# Design review: a nanobody against a bacterial glutathione peroxidase

C60 is the residue to look at first on this target. In glutathione peroxidases, the cysteine at this position carries out the peroxide chemistry. Around it the surface is mixed. F59, F104, M108 and F109 offer nonpolar and aromatic surface, R71, R75 and R100 bring positive charge, and the loop from N92 to G96 is mostly polar.

The target is a glutathione peroxidase from Rhodospirillales, and the sequence may be one domain of it. The binder is a nanobody of 124 residues. Both chains are numbered sequentially from their first residue, so the nanobody numbers follow no antibody scheme.

Structures and outcomes here are all computed; none has been measured.

Target sequence: MPELRRRMVAGGLLGSLAAAPAVADPTAFDFGFEALEGGALPLSEFRGRVLLVVNTASFCGFTPQYAALQRLHDRYTERGLVVVGVPSEDFNQESGDARRVREFCDTMFGITFPMAGLTHVRGPGAHPFFAWAARRAGPVRWNFHKYLVARDGMHVAGFTSHIPPDAPEVLRLLHTKLSATA

Starting binder sequence: QVQLVESVGGLVQPGDSLRLSCAASGPTFDTYIMAWFRQVPGKEREFVSHIWGNGFEYYADSVEGRFTISRDSAKRTVYLQMNTLAPEDTAAYYCAAVRLYRDDGGTFSFSPSWGQGTLVTVSS

Folding the sequences together gives this model.
């Protein structure tokens, strides 16, 4: 490998005038959020896990899906699932106060999976994770859109709001991704 | 201001059924999220079931398939039918109603109202 690296460096010197190196596309684990309770929530802490990232709201017709999300967390965490809830005001059905969001989640659903702080999830101002996921699996169009991310952090499937997180099609793909070796 | 009154609970045997009811006062019963919670002494209050104004019903995993929530708008009452009761179902059961508010900044807020609770004991 040293001689191959020397050849690449020499080739790179000849080619450096012709091309800039492409930066590898990020994986999901290259992103991070602010945590709902304050501090950082880097997704790199979950490297090698299957992620279920869901934009949420407290006052939506789909808000009862929190119960199914908590059940998935309870059942699959030890098999490698991480559920990440991402509250957003983008659809005007969430509190702008993170303490009220935390109180609602705790009181009504007993949520124990990681929660981000209030985040933009669509459009030009979307958080980088959501912009990245939208290019791969379609954009968030309403509350409780789900992105299921494989252990490699690169393969993403999207599920729209009306598909419960424990729907048979979601569970089939979840079981496939959980069974995959990192 | 909503007031919630739960029915009397009881002492039952494993495998028995029990139906709890919760009468709610207030002019807009159908707009509340109605819920049941339970609390074992020394533990945090835990979610049992919700019923939403659009008819969605949600259940904790520990009770799904055994418990059923329902509402009767004419009687302004929410029910919890508890079947196949086990000793781990022993708890104080609370009815809750969640009303949505807009604060002075126009931001959505919520405030749960709680009943006094009713004790259900399943003998071990």
């Amino acid at each position: 490998m040293p001689e191959l690296r020397r050849r690449m460096v020499a080739g790179g010197l000849l080619g450096s005038l012709a091309a800039a190196p492409a930066v590898a596309d990020p994986t999901a684990f290259d992103f991070g959020f602010e945590a709902l309770e304050g501090g950082a929530l880097p997704l790199s802490e979950f490297r090698g896990r299957v992620l279920l990232v869901v934009n949420t709201a407290s006052f939506c017709g789909f808000t009862p899906q929190y119960a199914a999300l908590q059940r998935l967390h309870d059942r699959y965490t030890e098999r490698g699932l991480v559920v990440v809830g991402v509250p957003s005001e983008d659809f005007n059905q969430e509190s702008g106060d993170a303490r009220r969001v935390r109180e609602f989640c705790d009181t009504m659903f007993g949520i124990t999976f990681p929660m981000a702080g209030l985040t933009h999830v669509r459009g030009p101002g979307a958080h980088p994770f959501f912009a990245w996921a939208a290019r791969r699996a379609g954009p968030v169009r309403w509350n409780f859109h789900k992105y299921l991310v494989a252990r490699d952090g690169m393969h993403v499937a999207g599920f729209t709001s009306h598909i419960p997180p424990d729907a048979p099609e979601v569970l089939r793909l979840l079981h496939t991704k959980l069974s995959a070796t990192a | 201001q909503v007031q919630l009154v739960e029915s009397v609970g009881g002492l039952v045997q494993p495998g028995d059924s029990l139906r709890l009811s919760c009468a709610a006062s207030g002019p807009t019963f159908d707009t509340y999220i109605m819920a049941w919670f339970r609390q074992v002494p020394g533990k945090e209050r835990e979610f049992v079931s919700h019923i939403w104004g659009n008819g969605f019903e949600y259940y904790a995993d520990s009770v799904e398939g055994r418990f059923t929530i329902s509402r009767d708008s004419a009687k302004r009452t929410v029910y919890l039918q508890m079947n196949t009761l086990a000793p781990e179902d022993t708890a104080a059961y609370y009815c809750a109603a969640v009303r949505l508010y807009r604060d002075d900044g126009g931001t959505f807020s919520f405030s749960p109202s709680w009943g006094q609770g009713t004790l259900v004991t399943v003998s071990s």

Each trial applies one or more mutations to the parent, the best design so far. A mutation is carried forward only when its trial produces a new parent.

## 1. Y58V

The mutation is Y58V, in CDR2 of the binder. Y58V makes binding much stronger, by prediction, and the variant becomes the parent.

The starting design has no dependable modelled placement on the target, so there are no old contacts for Y58 to compare. In the new model, the binder's V58 sits against the target's P64 and F109. A plausible reason for the gain is that a small nonpolar side chain suits these two nonpolar neighbors.

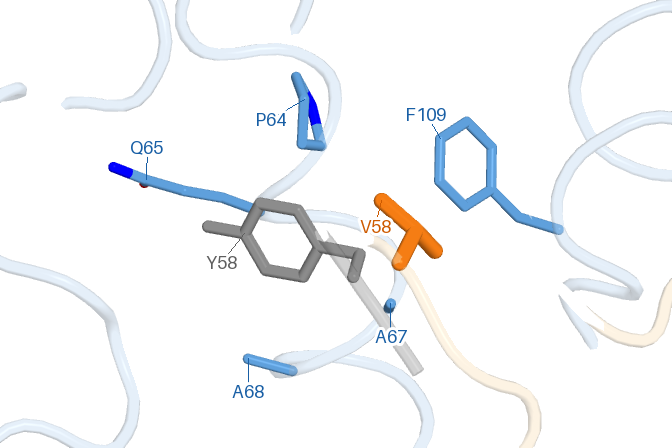
Y58V in close-up, with the old side chain in gray, the new one in orange and target residues, including P64 and F109, in blue. Here and below, any dashes link polar atoms that lie close in one sampled model; only those that persist from model to model count as bonds in the text.

## 2. I33V and H50F

This trial pairs I33V in CDR1 with H50F in CDR2. Following I33V and H50F, the binder–target complex shows severely impaired binding in the prediction, and the parent stays.

In the parent, the binder's I33 lies against the target's M108. H50 does more: its side chain hydrogen-bonds to the backbone of M108 and also packs against M108 and F109. The variant has no reliable placement, so no new contacts can be read. Phenylalanine cannot make the side-chain hydrogen bond, which may contribute, but the two mutations are not separated.

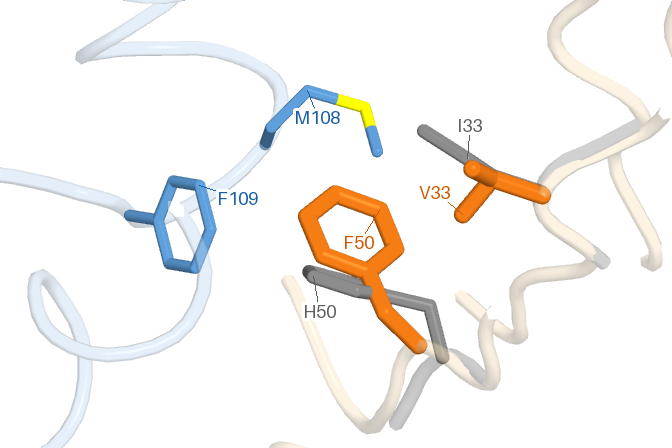
I33V and H50F, laid onto the earlier design's pose, near the target's M108 and F109.

## 3. F108N and S109D

Two neighboring CDR3 residues change here, F108N and S109D. Entry note: this variant is predicted to bind the target far less tightly than the parent, which is kept.

In the parent, the binder's F108 covers a stretch of the target made up of F59, N92, Q93, E94 and S95. S109 makes only light contact with F59 and R100. The variant loses its dependable placement, so the fate of either new side chain is unknown. The contacts do not say which mutation is responsible, or why.

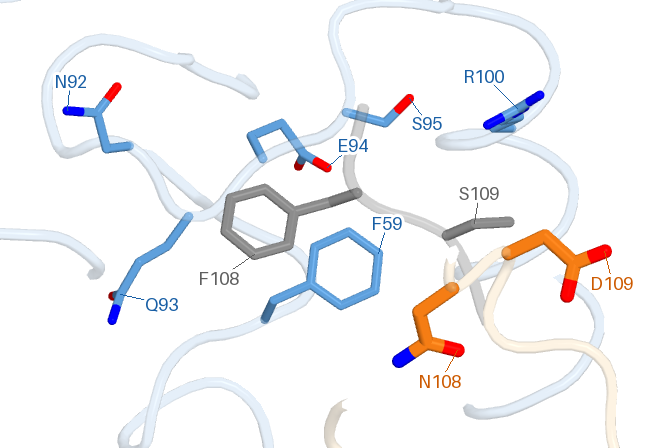
F108N and S109D, laid onto the earlier design's pose, near the target's F59, N92, Q93, E94, S95 and R100.

## 4. T107I

The single mutation is T107I, in CDR3. Relative to the parent, T107I makes the binder an equivalent binder of the target, as predicted, and the parent is unchanged.

The binder's T107 rests against the target's S95. I107 keeps that contact and adds packing against R100. The likely reason so little changes is that extra nonpolar bulk has little to gain beside a polar serine and a charged arginine.

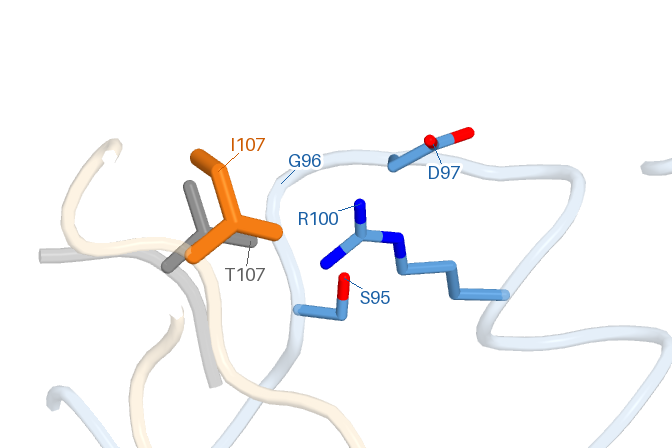
T107I in close-up, near the target's S95 and R100.

## 5. S109D and F110W

This trial combines S109D and F110W, adjacent in CDR3. Entry for the S109D and F110W variant. Verdict: improved binder, by prediction. Both mutations pass into the new parent.

The binder's S109 had only grazed the target's F59 and R100; D109 forms a salt bridge with R100. F110 had packed against E103, F104 and T107 of the target. W110 keeps those three, reaches F59 and R100 as well, and hydrogen-bonds to R100 through its own backbone. Opposite charges at D109 and R100, together with a larger aromatic surface at W110, plausibly explain the gain, though the trial cannot divide the credit.

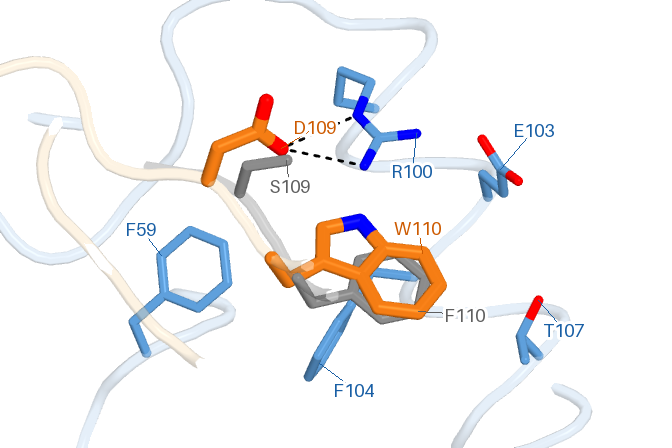
S109D and F110W in close-up, near the target's F59, R100, E103, F104 and T107.

## 6. H50Y and W110V

H50Y in CDR2 is tried together with W110V in CDR3. Carrying H50Y and W110V, the binder is predicted to attach to the target far less firmly, and neither mutation is kept.

The parent's H50 holds the target's M108 through a side-chain hydrogen bond to its backbone and packs on M108 and F109. W110 covers F59, R100, E103, F104 and T107, with a backbone hydrogen bond to R100. No trustworthy placement remains in the variant. Valine's much smaller, non-aromatic side chain cannot cover what tryptophan did, which is a possible cause, but H50Y changes at the same time.

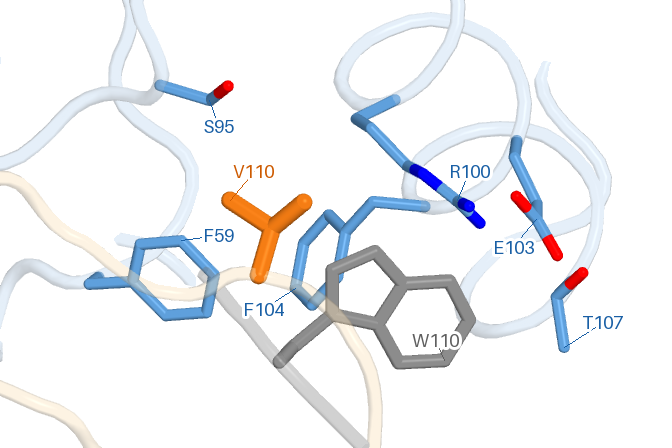
W110V in close-up, near the target's F59, R100, E103, F104 and T107.

## 7. F108H

F108H is tested alone, in CDR3. F108H makes binding much weaker, according to the prediction, so the parent keeps F108.

In the current parent, the binder's F108 packs against the target's F59, N92 and Q93. With histidine the model finds no dependable placement. Because this is a single mutation, the predicted loss belongs to it. The contacts do not explain why the loss is so large.

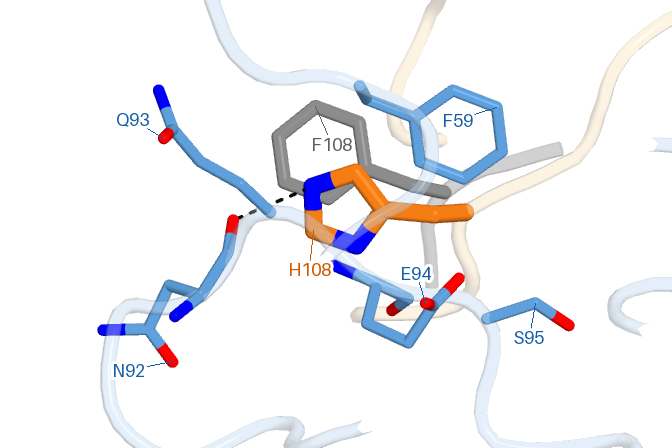
F108H in close-up, near the target's F59, N92 and Q93.

## 8. N54R and F108L

N54R in CDR2 joins F108L in CDR3. Following N54R and F108L, the complex shows severely impaired binding in the prediction, and the parent stands.

The binder's N54 uses its side chain to hydrogen-bond to the backbone of the target's G61, while F108 packs on F59, N92 and Q93. Neither set of contacts can be traced in the variant, which has no reliable placement. The result leaves open whether the arginine, the leucine or the pair does the damage.

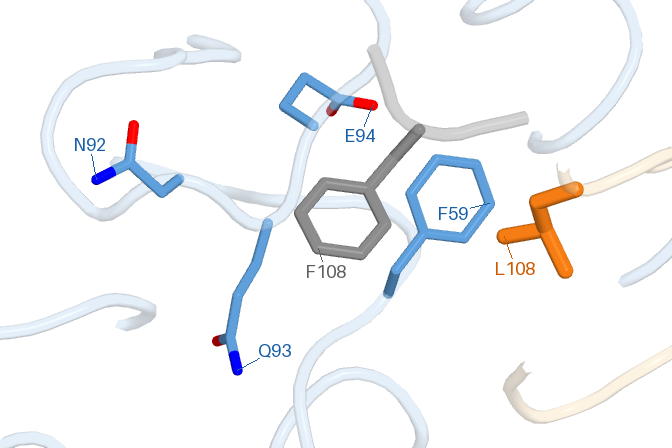
F108L, laid onto the earlier design's pose, near the target's F59, N92 and Q93.

## 9. F108N and P112I

This trial sets F108N alongside P112I, both in CDR3. Entry note: the variant is predicted to bind the target more tightly than the parent, and it becomes the new parent with both mutations.

The binder's F108 had packed on the target's F59, N92 and Q93. N108 still packs on F59, and its side chain hydrogen-bonds to the backbone of N92 and E94. P112 had no lasting contact; I112 lightly touches the target's T107. The side chain of W110 also gains a hydrogen bond to the backbone of R100. A polar side chain plausibly suits this polar loop, but P112I may share the credit. The same F108N appeared in trial 3 with a very poor prediction, in a different parent and with a different partner, so its value seems to depend on context.

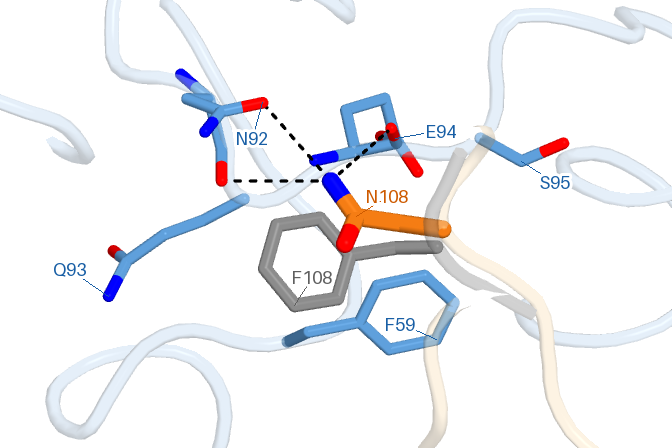
F108N in close-up, near the target's F59, N92 and E94.

## 10. D109W and I112V

D109W and I112V both fall in CDR3. Relative to the parent, they make the binder a poorer binder of the target, by prediction, and the parent is retained.

The binder's D109 had a salt bridge with the target's R100. W109 only brushes F59, and V112 loses the slight contact I112 had with T107. The backbone hydrogen bond from W110 to R100 disappears too. Loss of the negative charge facing R100 is a likely contributor, although I112V is not tested separately.

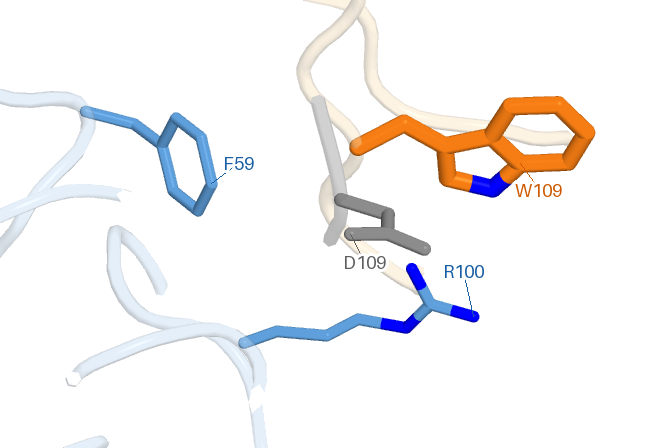
D109W in close-up, near the target's F59 and R100.

## 11. I33M and H50W

I33M in CDR1 and H50W in CDR2 are tried together. Entry for the I33M and H50W variant. Verdict: severely impaired binder, as predicted. The parent does not change.

The binder's M33 packs more fully on the target's M108 than I33 did. W50 still packs on M108 and F109, but the side-chain hydrogen bond H50 made to the backbone of M108 is gone. Elsewhere, the binder's D61 loses its salt bridge with R71. Nonpolar contact evidently does not make up for these polar losses, though the share due to each mutation is unknown.

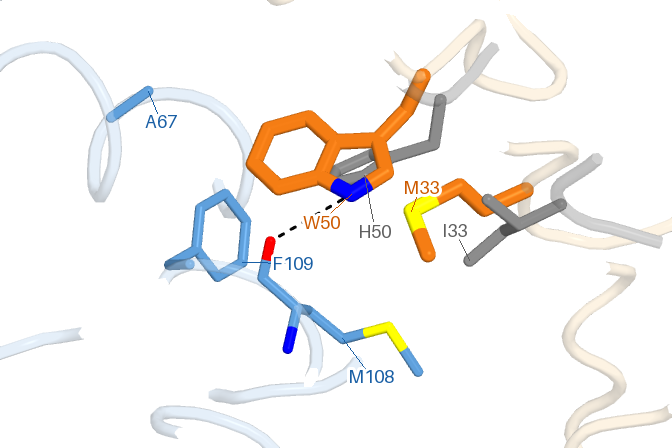
I33M and H50W in close-up, near the target's M108 and F109.

## 12. V58D and D109G

V58D in CDR2 is paired with D109G in CDR3. Carrying V58D and D109G, the binder is predicted to attach far less firmly, and the parent remains.

The binder's V58 had packed on the target's P64 and F109; D58 instead forms a salt bridge with R71. G109 gives up the salt bridge with R100 and only skims F59. I33 now packs on M108, but F47 loses its packing on M108 and F109, and D61 its packing on R71. One new charge pair probably cannot repay the lost nonpolar contact and the lost charge pair at R100.

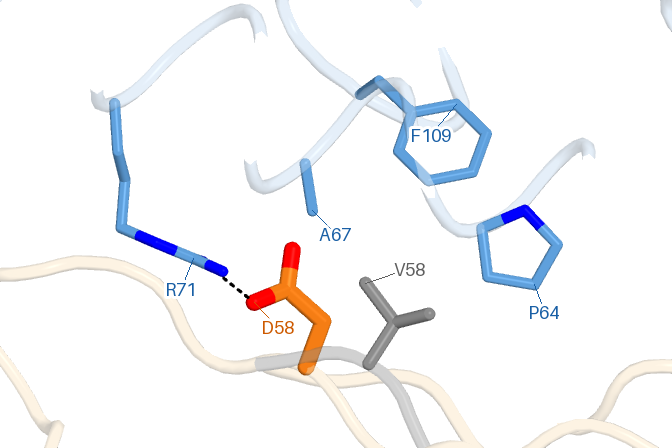
V58D in close-up, near the target's P64, R71 and F109.

## 13. H50I and W110F

H50I in CDR2 comes with W110F in CDR3. Together they make binding much weaker, by prediction, and both are dropped.

The binder's I50 packs on the target's M108 but loses F109 and the hydrogen bond to the backbone of M108. F110 still packs on F59, R100, E103 and F104 and keeps its backbone hydrogen bond to R100. It loses T107 and the side-chain hydrogen bond to the backbone of R100. Both new side chains are purely nonpolar, so the missing hydrogen bonds are a reasonable suspect.

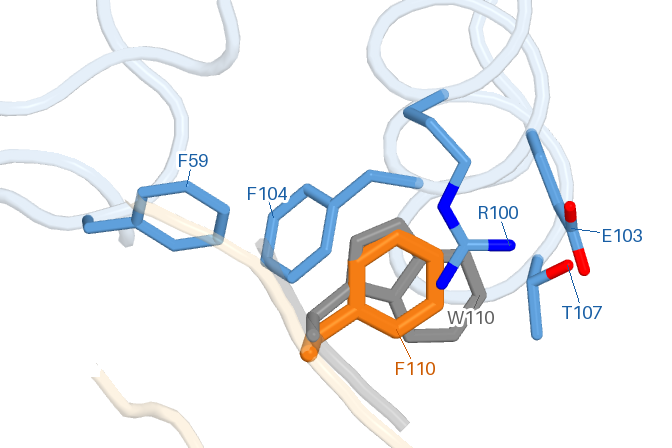
W110F in close-up, near the target's F59, R100, E103, F104 and T107.

## 14. D109Q and W110I

D109Q and W110I are neighbors in CDR3. Following these mutations, the complex shows severely impaired binding in the prediction, leaving the parent in place.

The binder's Q109 still hydrogen-bonds to the target's R100, but without the charge of aspartate there is no salt bridge. I110 packs only on F59 and F104, losing R100, E103, T107 and both hydrogen bonds to R100. The smaller, non-aromatic side chain and the lost charge both plausibly hurt.

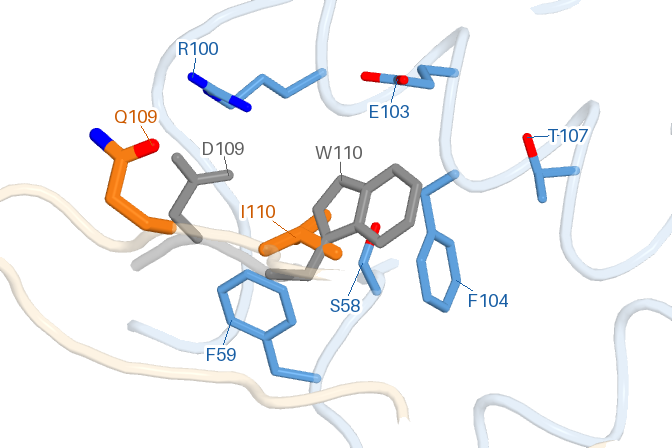
D109Q and W110I in close-up, near the target's F59, R100, E103, F104 and T107.

## 15. Y59F and L100T

Y59F in CDR2 is tried with L100T in CDR3. Entry note: this variant is predicted to bind the target about as tightly as the parent, which is kept.

The binder's residue 59 hydrogen-bonds to the target's R71 through its backbone, before and after. Residue 100 packs on F59 in both versions. The backbone bond does not need tyrosine's hydroxyl, which fits the flat result.

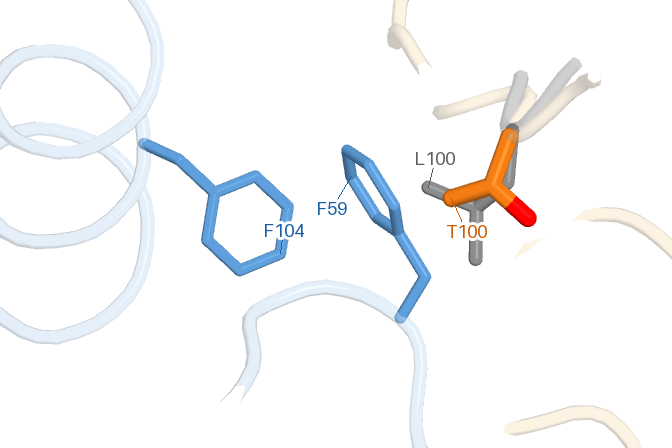
L100T in close-up, near the target's F59.

## 16. H50I and W110Y

H50I in CDR2 is combined with W110Y in CDR3. Relative to the parent, these mutations make the binder a much poorer binder of the target, by prediction, and neither is kept.

The binder's I50 retains packing on the target's M108 and F109 but not the hydrogen bond to the backbone of M108. Y110 packs on F59, R100 and F104, losing E103 and T107. It keeps the backbone hydrogen bond to R100, while its side chain bonds to the backbone of F104 instead of R100. F47 also loses its packing on F109. Tyrosine's smaller aromatic surface may matter, as may the missing bond at residue 50.

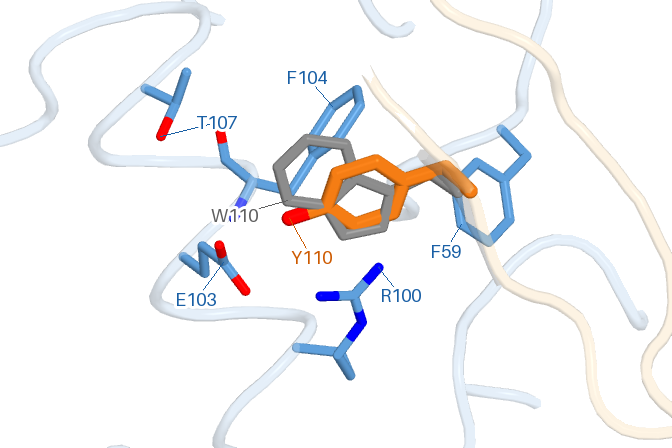
W110Y in close-up, near the target's F59, R100, E103, F104 and T107.

## The best design

The best design is the variant from trial 9. It carries Y58V, F108N, S109D, F110W and P112I, and is predicted to bind far better than the start.

Final binder sequence: QVQLVESVGGLVQPGDSLRLSCAASGPTFDTYIMAWFRQVPGKEREFVSHIWGNGFEVYADSVEGRFTISRDSAKRTVYLQMNTLAPEDTAAYYCAAVRLYRDDGGTNDWSISWGQGTLVTVSS

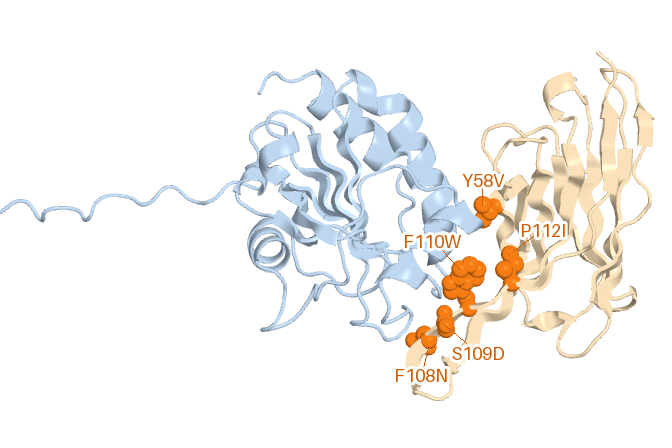
The whole final complex, with the target in pale blue, the binder in pale orange and the side chains that differ from the start as orange spheres.

## What this target wants from a binder

The predictions favor a small nonpolar residue at binder position 58, against the target's P64 and F109. Y58V alone brings a large predicted gain; aspartate there fares badly, though alongside D109G.

At position 50 they favor histidine, which combines packing on M108 and F109 with a hydrogen bond to the backbone of M108. Phenylalanine, tyrosine, tryptophan and isoleucine all accompany large predicted losses, always with a second mutation.

At position 110 they favor tryptophan, with its broad contact around F59, R100 and F104. Valine, phenylalanine, isoleucine and tyrosine all do much worse, again never alone. At 109, a negative charge facing R100 looks useful, since tryptophan, glycine and glutamine each accompany a loss. Yet S109D also appears in the poor trial 3, so the charge is not sufficient.

Position 108 needs the most caution. Asparagine is favored beside D109, W110 and I112, where it bonds to the N92–E94 loop, but it failed in an earlier setting. Histidine alone is strongly disfavored, and leucine fails alongside N54R.

Positions 107, 59 and 100 look tolerant of the changes tried. W52, F56 and F47 add nonpolar contact in the final model, and D61 and E64 pair with R71, but none of these was mutated. The predictions advise against giving up the polar contacts at M108 and R100 for nonpolar bulk alone.